Student: The target is a bacterial VanZ-like domain-containing protein: MTLNDFVSELKNWKLTTYKAINFAIGISALLMYELVGRPIYRPYIYNNKINDFHIADTLGNTLGTLPTLFFLIAILSNDTTKGNYLLKLGTFSVVVFELAHPLLGKPIDIWDIIATVMTGFISYFIYNRIFKTTNR
The starting antibody Fv, with heavy (HC) and light (LC) chains each numbered sequentially, is: VH: EVQLVQSGAEVKKPGSSVKVSCKASGYTFTDYYISWVRQAPGQGLEWMGEILLKKGKIYYAQKFQGRVTITADESTSTAYMELSSLRSEDTAVYYCARSSEYDAYLDYWGQGTLVTVSS VL: NFMLTQPHSVSESPGKTVTISCTRSSGSIDDDLYQWYQQRPGSAPTTVIYRNDERPSGVPDRFSGSIDSSSNSASLTISGLKTEDEADYYCQSYDSSLHTLVFGGGTKLTVL

Structure prediction before any mutation:
């Protein structure tokens, strides 16, 4: 993959069914966080002191990373050629951002990193299942 | 605009070899498979093999293993198919076609190259 | 290791609808994706359906594809038949165990 491949994509940008599906996945994740995760699920877990293995604590990373990945794919690709590369690049970039937290005066949160990596795997399976990609 | 332009028709004798070229344009040549498909007169399509330069992958249909050699030249964006030990039943139109490594459909086809094997 | 079987020929009148079948010999039709190519006499094949039911840009919406799990087959349906649809049609899939593109035998469509 070269920078010229992505520049060419942006110059000839059109909303395709492929892009629309990827946008819809990202939008669905944002809606799930803002309508269910943050106002309903997280308070329910905390108020009832339920051990959900840090899911409520890391919702911002999980439901923030997933739309980031799918919006990146929708903006920068027209077909499945770039999708898996962009998933890896996007997940790596978010992990690097979490590891850079000490530069912002914040501690590194291992559970946020774990949630980000797991979201990368989940996004990989969602993407390749929906588009029925083969690994030839 | 994606295009695949093949070399011209050939007449060959039994026992010789033929090398057909396929020049690609309009896309990043190394990112896509080039497949070779042949069609004998009045017959169906038959996949021969494919090459993906980005990953150095070359695959051959079992029927042609040992007789076909598929190569490519990145600097000229050209794929080649060489078929050796030609027989009269190798008379066919030979096509190149492009596919993504993540899908298995042939989205662009060359115009075809007629290879006639006659004594 | 599977084969794709198509009828040798089908025919129908202009304006009508025709369906061309593509039956998979082993394994489930649902395990893989299916493409359809149109080939007019003297010309290279062109894609009319890919990924079971998607149309490339420029292919009319009267071409559609479907999958039938109960008959283990894929189908190409052409509605509103036109005389220019008279061609050979090939289904195609991928056998990952052999790394092989598999073609059906082809179907000659005649528009009477």
């Amino acid at each position: 993959m070269t920078l010229n491949d992505f520049v060419s994509e942006l110059k000839n940008w059109k909303l395709t069914t492929y892009k629309a599906i990827n946008f819809a996945i990202g939008i669905s994740a944002l809606l799930m966080y803002e309508l269910v995760g943050r106002p309903i699920y997280r308070p329910y877990i905390y108020n009832n002191k339920i051990n959900d293995f840090h899911i409520a604590d890391t919702l911002g990373n999980t439901l923030g990373t997933l739309p980031t990945l799918f919006f990146l794919i929708a903006i920068l690709s027209n077909d499945t050629t770039k999708g898996n590369y962009l998933l890896k690049l996007g997940t790596f970039s978010v992990v690097v951002f979490e590891l850079a937290h000490p530069l912002l005066g914040k501690p590194i949160d291992i559970w946020d990193i774990i949630a980000t990596v797991m979201t990368g795997f989940i996004s990989y399976f969602i993407y390749n299942r929906i588009f029925k990609t083969t690994n030839r | 605009e994606v295009q695949l332009v093949q070399s011209g028709a050939e007449v060959k004798k039994p026992g010789s070899s033929v090398k057909v070229s396929c020049k690609a344009s309009g896309y990043t040549f190394t990112d896509y498979y080039i497949s070779w498909v042949r069609q004998a007169p009045g017959q169906g399509l038959e996949w021969m093999g494919e090459i993906l330069l980005k990953k150095g992958k070359i695959y051959y249909a079992q029927k042609f293993q040992g007789r076909v050699t598929i190569t490519a030249d990145e600097s000229t964006s050209t794929a080649y198919m060489e078929l050796s030990s030609l027989r009269s039943e190798d008379t066919a139109v030979y096509y190149c076609a492009r596919s993504s490594e993540y899908d298995a459909y042939l989205d662009y086809w060359g115009q075809g190259t007629l290879v006639t094997v006659s004594s | 290791n599977f084969m794709l079987t198509q009828p040798h020929s089908v025919s129908e009148s202009p304006g009508k609808t025709v369906t061309i079948s593509c039956t998979r010999s082993s394994g489930s039709i649902d395990d893989d994706l299916y493409q359809w190519y149109q080939q007019r006499p003297g010309s290279a094949p062109t894609t009319v359906i890919y990924r079971n039911d998607e149309r490339p840009s420029g292919v009319p919406d009267r071409f559609s594809g479907s999958i039938d799990s109960s008959s283990n087959s894929a189908s190409l349906t052409i509605s509103g038949l036109k005389t220019e649809d008279e061609a050979d049609y090939y289904c195609q899939s991928y056998d990952s165990s052999l790394h092989t593109l598999v073609f059906g035998g082809g179907t000659k469509l005649t528009v009477l």

Tutor: Every structure and outcome here comes from comparing computed predictions, and none is measured.

Student: With HC Y102R in round one, would the binder hold the target more firmly?

Tutor: HC Y102 rests against target T81, N84 and T133, and its backbone hydrogen-bonds to T134. The predicted hold is less firm. No reliable pose emerges, but flexible, charged arginine may substitute poorly for a flat ring.

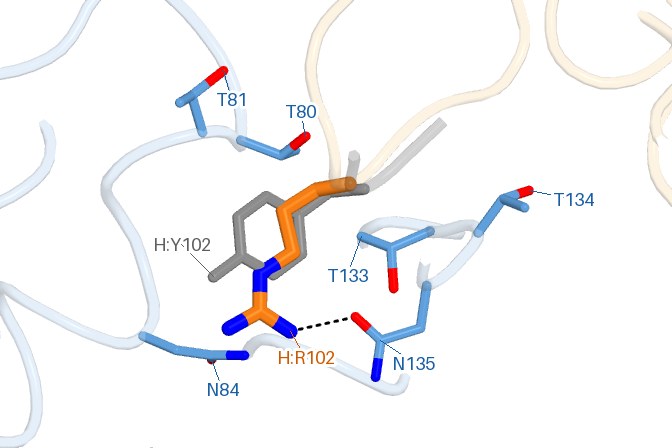
HC Y102R near target T81, N84 and T133, with the old side chain gray, the new one orange and target residues blue. In every panel, a dashed line is a polar contact in that particular model; some don't hold up in repeat predictions, and the text doesn't count them.

Student: Is HC Y33A with HC K57E likely to gain or lose affinity?

Tutor: Both original residues hydrogen-bond to the backbone of target R136, which the tyrosine also packs against. The pair likely loses affinity. Its placement is uncertain, and either the missing ring or the reversed charge could be responsible.

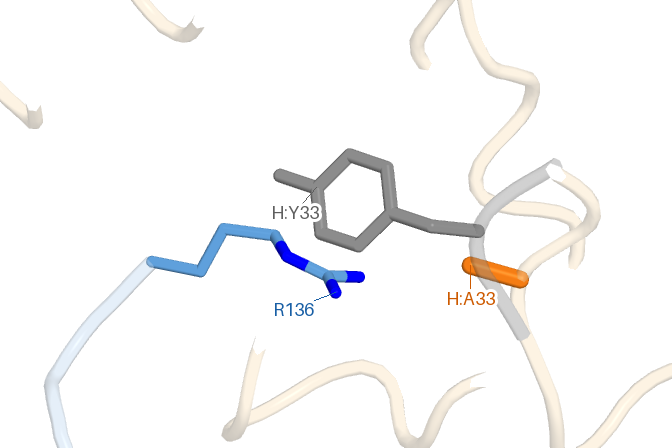
HC Y33A beside target R136.

Student: I'm worried LC Y94T might wreck binding. Should I be?

Tutor: LC Y94 lies against target R136. Binding is predicted to worsen. The new contacts are unclear, though threonine is probably too short to cover the arginine.

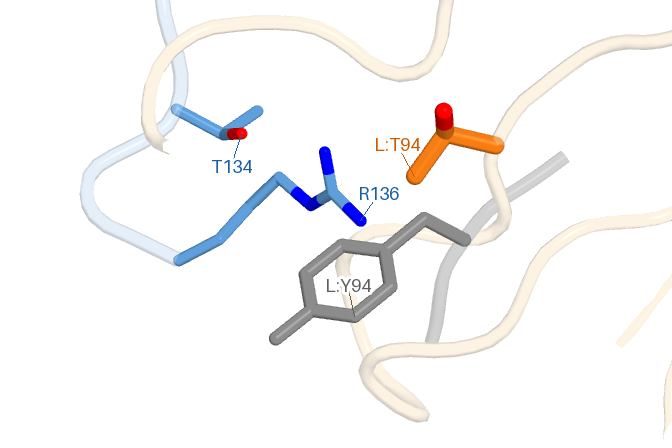
LC Y94T near target T134 and R136.

Student: How do HC K57M and HC S100E together affect binding strength?

Tutor: HC K57 hydrogen-bonds to target R136's backbone, while HC S100 bonds to that residue through its own backbone. Predicted strength decreases. With two replacements and no dependable pose, the cause stays open.

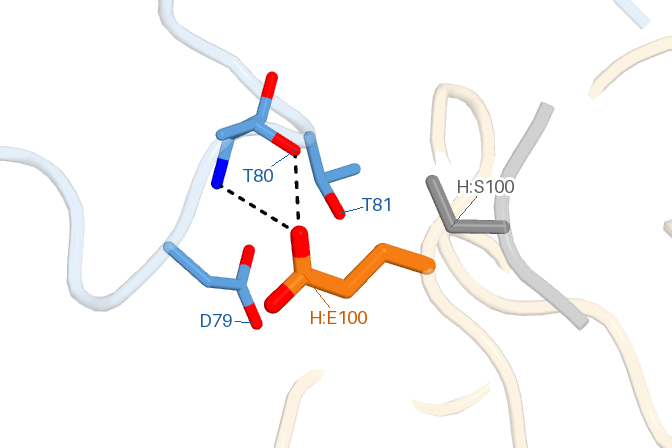
HC S100E near target D79, T80 and T81.

Student: Can HC D103P be regarded as beneficial?

Tutor: HC D103, in CDR-H3, hydrogen-bonds to target T80 and, through its backbone, to R136. The replacement is predicted to be detrimental. The geometry is unresolved, but proline lacks the polar side chain and may distort the loop.

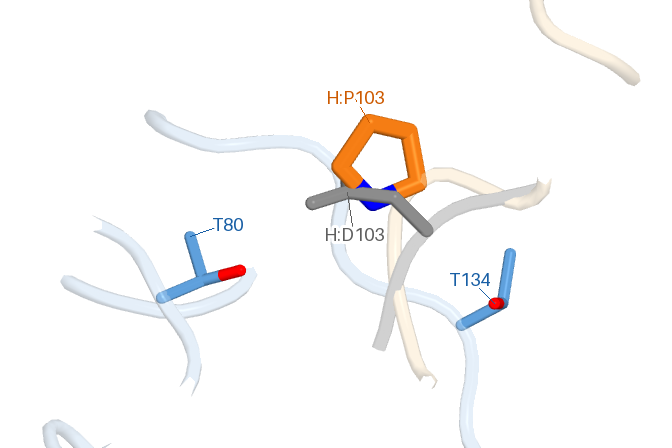
HC D103P overlaid on the earlier pose, near target T80 and T134.

Student: Were the binder to carry LC R51I and LC L101R, how would it fare?

Tutor: LC R51 packs against target F131 and hydrogen-bonds to its backbone; LC L101 grazes target R136. It likely fares worse than the current lead. No convincing pose forms; losing that bond or putting positive charge beside R136 might each hurt.

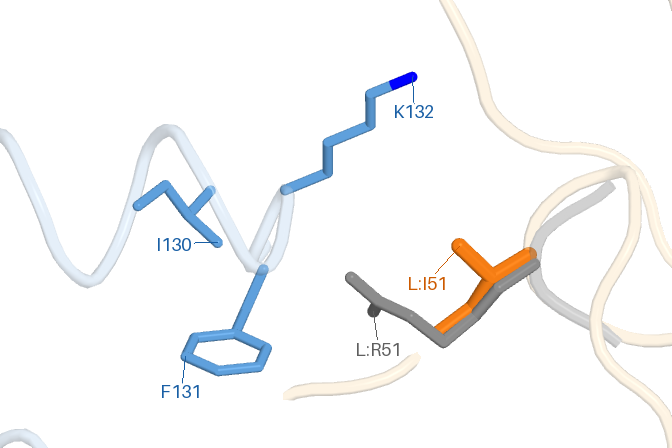
LC R51I overlaid on the earlier pose, near target I130, F131 and K132.

Student: Would HC D103N give a firmer hold?

Tutor: This again replaces the aspartate bonded to target T80 and R136. The modelled hold is weaker. The arrangement is uncertain, but asparagine's similar size suggests that the negative charge matters.

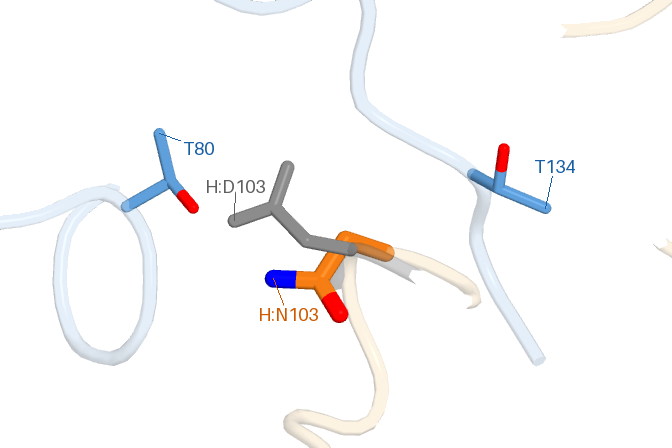
HC D103N near target T80 and T134.

Student: Should HC K57E with HC D103Y gain or lose affinity?

Tutor: Both original residues hydrogen-bond to target R136, and the aspartate also to T80. Affinity is expected to fall. The contacts cannot be placed, though the loss fits earlier rounds at both positions.

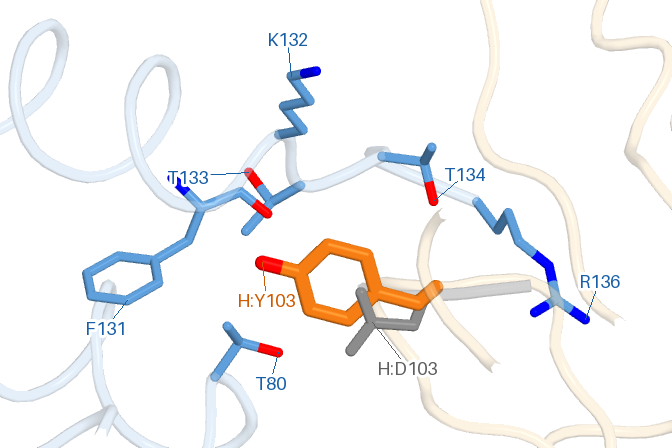
HC D103Y overlaid on the earlier pose, near target T80, T134 and R136.

Student: Should I worry about HC S99N with LC Y94L?

Tutor: HC S99 hydrogen-bonds to target R136, and LC Y94 flanks it. Yes, predicted binding worsens. Without a trustworthy pose, I can only suspect that either replacement disturbs the fit around that arginine.

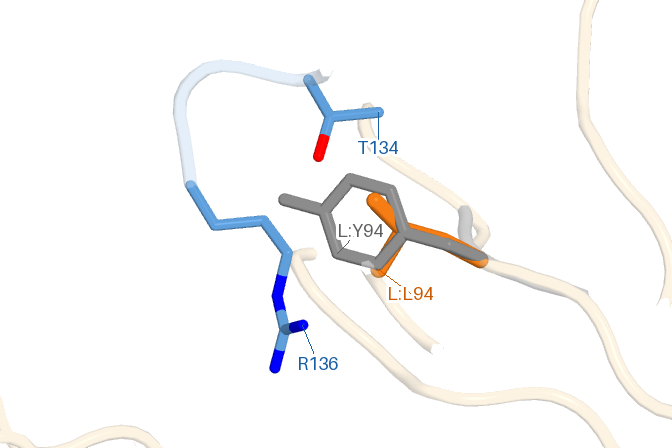
LC Y94L overlaid on the earlier pose, near target T134 and R136.

Student: What is the impact of HC S99E alone?

Tutor: It removes the small hydroxyl side chain bonded to target R136. Computed binding strength decreases. No clear pose results; glutamate complements arginine's charge, but may be too large here.

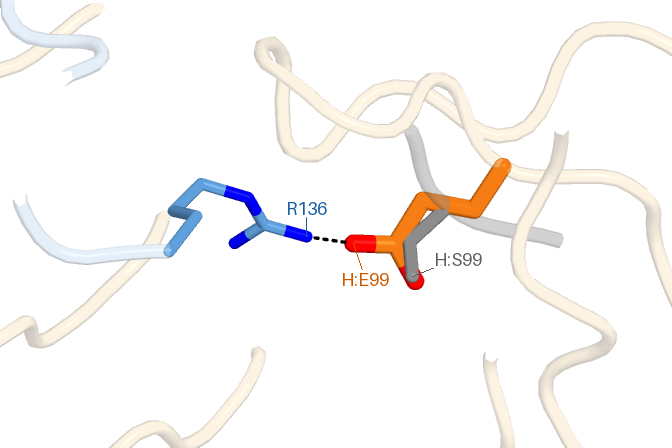
HC S99E beside target R136.

Student: Does LC Y94D benefit engagement?

Tutor: It replaces the ring lying against target R136. No, it is predicted to be detrimental. The pose is unsettled, but alongside the threonine and leucine variants, this suggests a preference for an aromatic face.

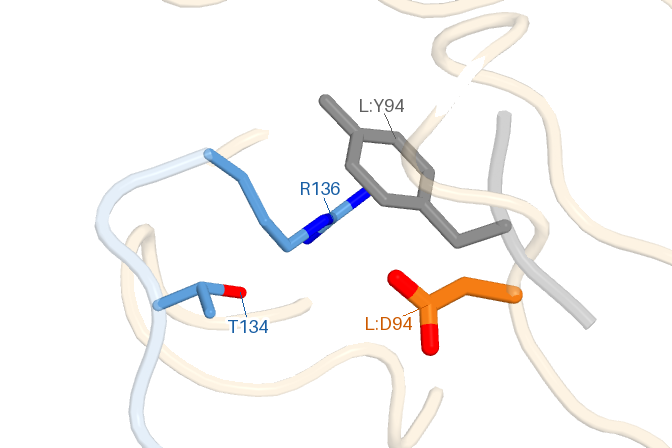
LC Y94D near target T134 and R136.

Student: How would LC N52D with LC T100S fare against the current lead, still the starting design?

Tutor: LC N52 brushes target K132, and LC T100 has no lasting target contact. The pair is predicted to fare far better and becomes the current lead.

Neither new residue touches the target steadily. Elsewhere, HC D31 gains packing against target M1, and HC Y32 packs against and hydrogen-bonds to target D79, while HC E101 loses its backbone bond to target R136. The effect may be indirect; the contacts don't explain it or single out either replacement.

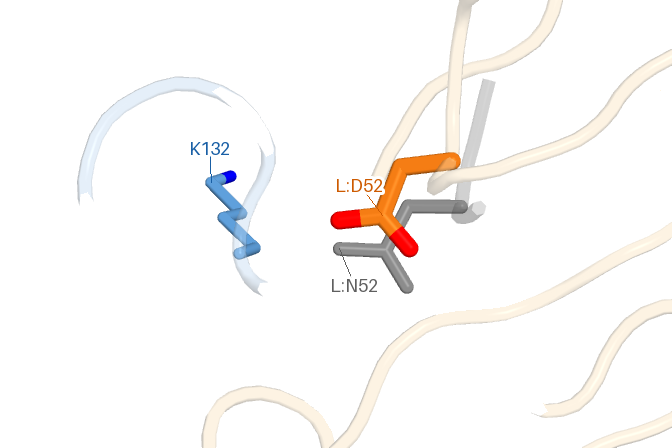
LC N52D near target K132.

Student: Would adding HC D103N and LC L33Y make that lead hold more firmly?

Tutor: HC D103 bonds to target T80 and R136, and LC L33 leans on target K132. No, the predicted hold is far weaker. No reliable pose emerges. HC D103N is already unfavorable alone, so the tyrosine's share is unknown.

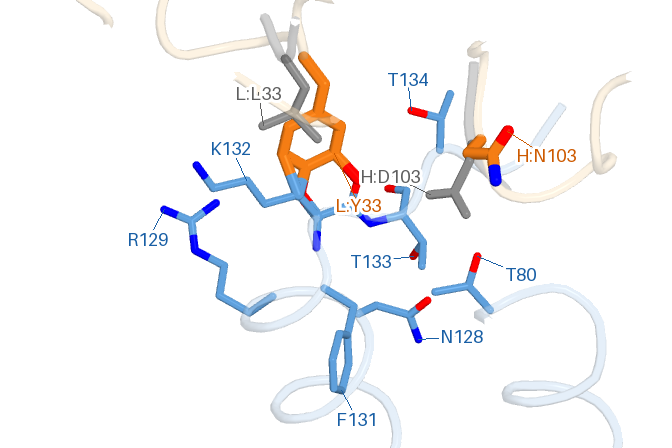
HC D103N and LC L33Y near target T80, F131, K132 and T134.

Student: Is LC L101F likely to gain or lose affinity?

Tutor: In the current lead, LC L101, in CDR-L3, makes no persistent target contact. The variant likely gains affinity and becomes the current lead.

Phenylalanine packs against target R136, plausibly because its larger ring reaches the arginine and suits its flat, positive tip. HC E101 regains its backbone bond to target R136 and loses one to T81, while HC D107 no longer sits close to the like-charged target D79.

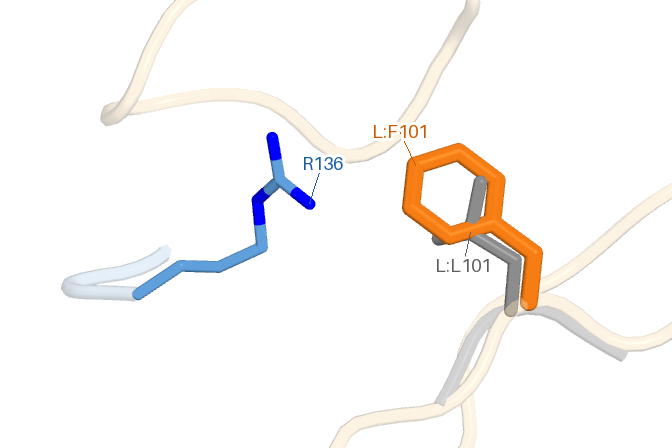
LC L101F beside target R136.

Student: Might HC Y102T wreck binding?

Tutor: HC Y102 now covers target T80, T81, N84 and T133, and pairs backbones with T134. Yes, predicted binding is far worse.

Threonine hydrogen-bonds to target T80 and retains contact with T133 and T134, but no longer packs against T81 or N84. Despite new LC contacts, HC T28 loses target M1 and D5. Extra hydrogen bonds apparently cannot replace the ring's broad coverage.

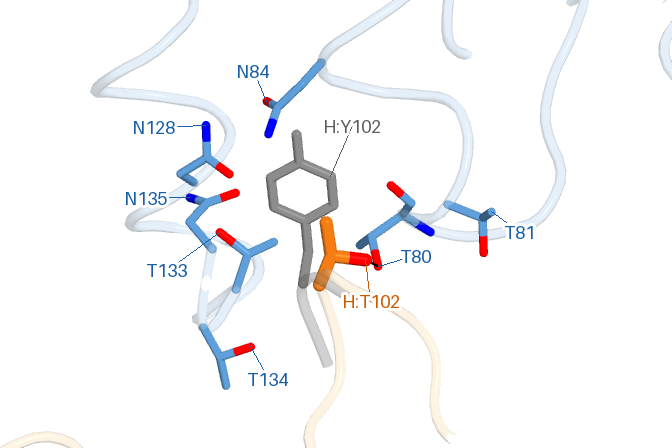
HC Y102T near target T80, T81, N84 and T133.

Student: What do HC A104Q and LC F101E do to binding strength?

Tutor: HC A104 only skims target R136, while LC F101 packs against it. Predicted strength drops sharply. The new contacts are uncertain; crowding by glutamine or loss of the ring could each contribute.

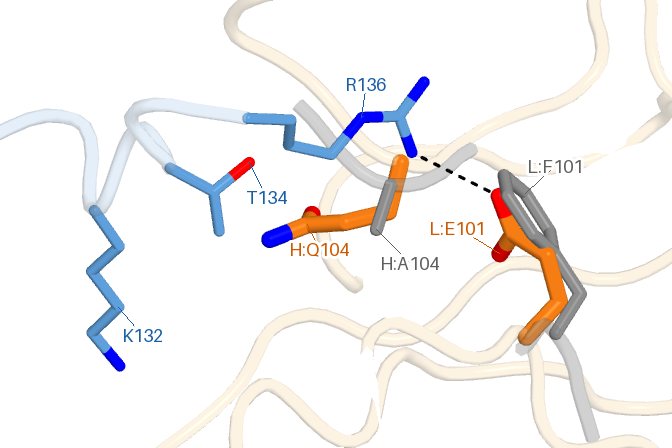
HC A104Q and LC F101E near target K132, T134 and R136.

Student: Can HC Y32L count as beneficial?

Tutor: HC Y32, in CDR-H1, hydrogen-bonds to target D79 and packs against D79 and T81. No, it is predicted to be highly detrimental.

Leucine merely grazes target T81. HC E101 and Y102 gain contacts around target N135, but HC T28 and D31 lose their packing against target M1. Tyrosine's ring and hydroxyl probably anchor this loop.

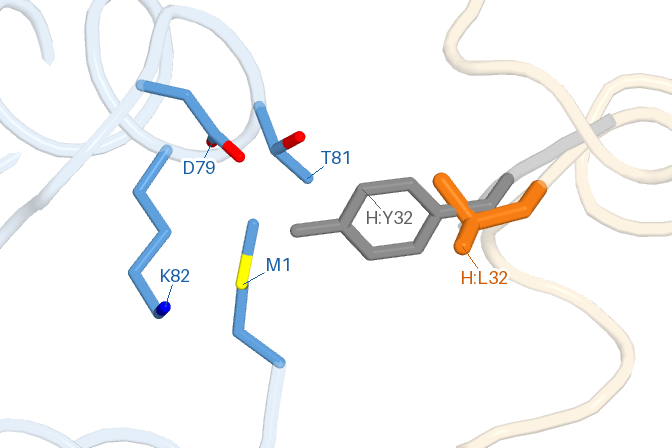
HC Y32L near target M1, D79, T81 and K82.

Student: Which design is best overall?

Tutor: The one carrying LC N52D, T100S and L101F: VH: EVQLVQSGAEVKKPGSSVKVSCKASGYTFTDYYISWVRQAPGQGLEWMGEILLKKGKIYYAQKFQGRVTITADESTSTAYMELSSLRSEDTAVYYCARSSEYDAYLDYWGQGTLVTVSS VL: NFMLTQPHSVSESPGKTVTISCTRSSGSIDDDLYQWYQQRPGSAPTTVIYRDDERPSGVPDRFSGSIDSSSNSASLTISGLKTEDEADYYCQSYDSSLHSFVFGGGTKLTVL
It is predicted to bind far better than the start, with moderate confidence in its interface.

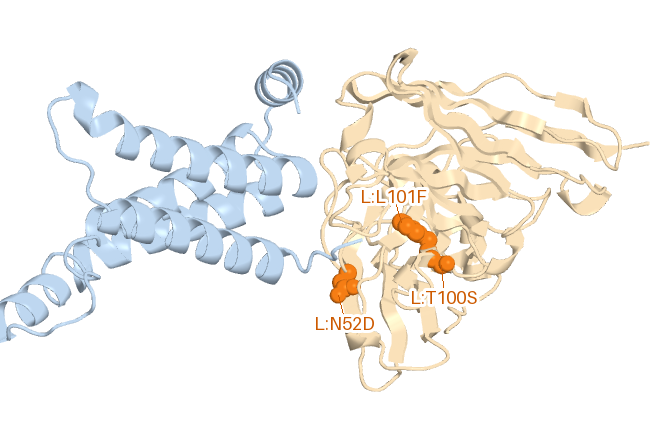
The final complex, with the target pale blue, the binder pale orange and the side chains changed from the start as orange spheres.

Student: What does this target want from a binder?

Tutor: The predictions favor a snug pocket around target R136: a salt bridge from HC E50, hydrogen bonds from HC K57 and the small HC S99, and aromatic rings at HC Y33, LC Y94 and LC F101. Around target D79 to T81, they favor tyrosines at HC 32 and 102 and aspartate at HC 103, with HC R98 supplying a salt bridge and HC S100 hydrogen bonds. LC L33 and R51 pack against target K132 and F131, and LC D52 and S100 are favored as a pair despite lacking steady contacts.

They disfavor trading those rings for smaller or charged side chains, neutralizing HC D103, or adding acidic residues around target R136 simply because it is positive.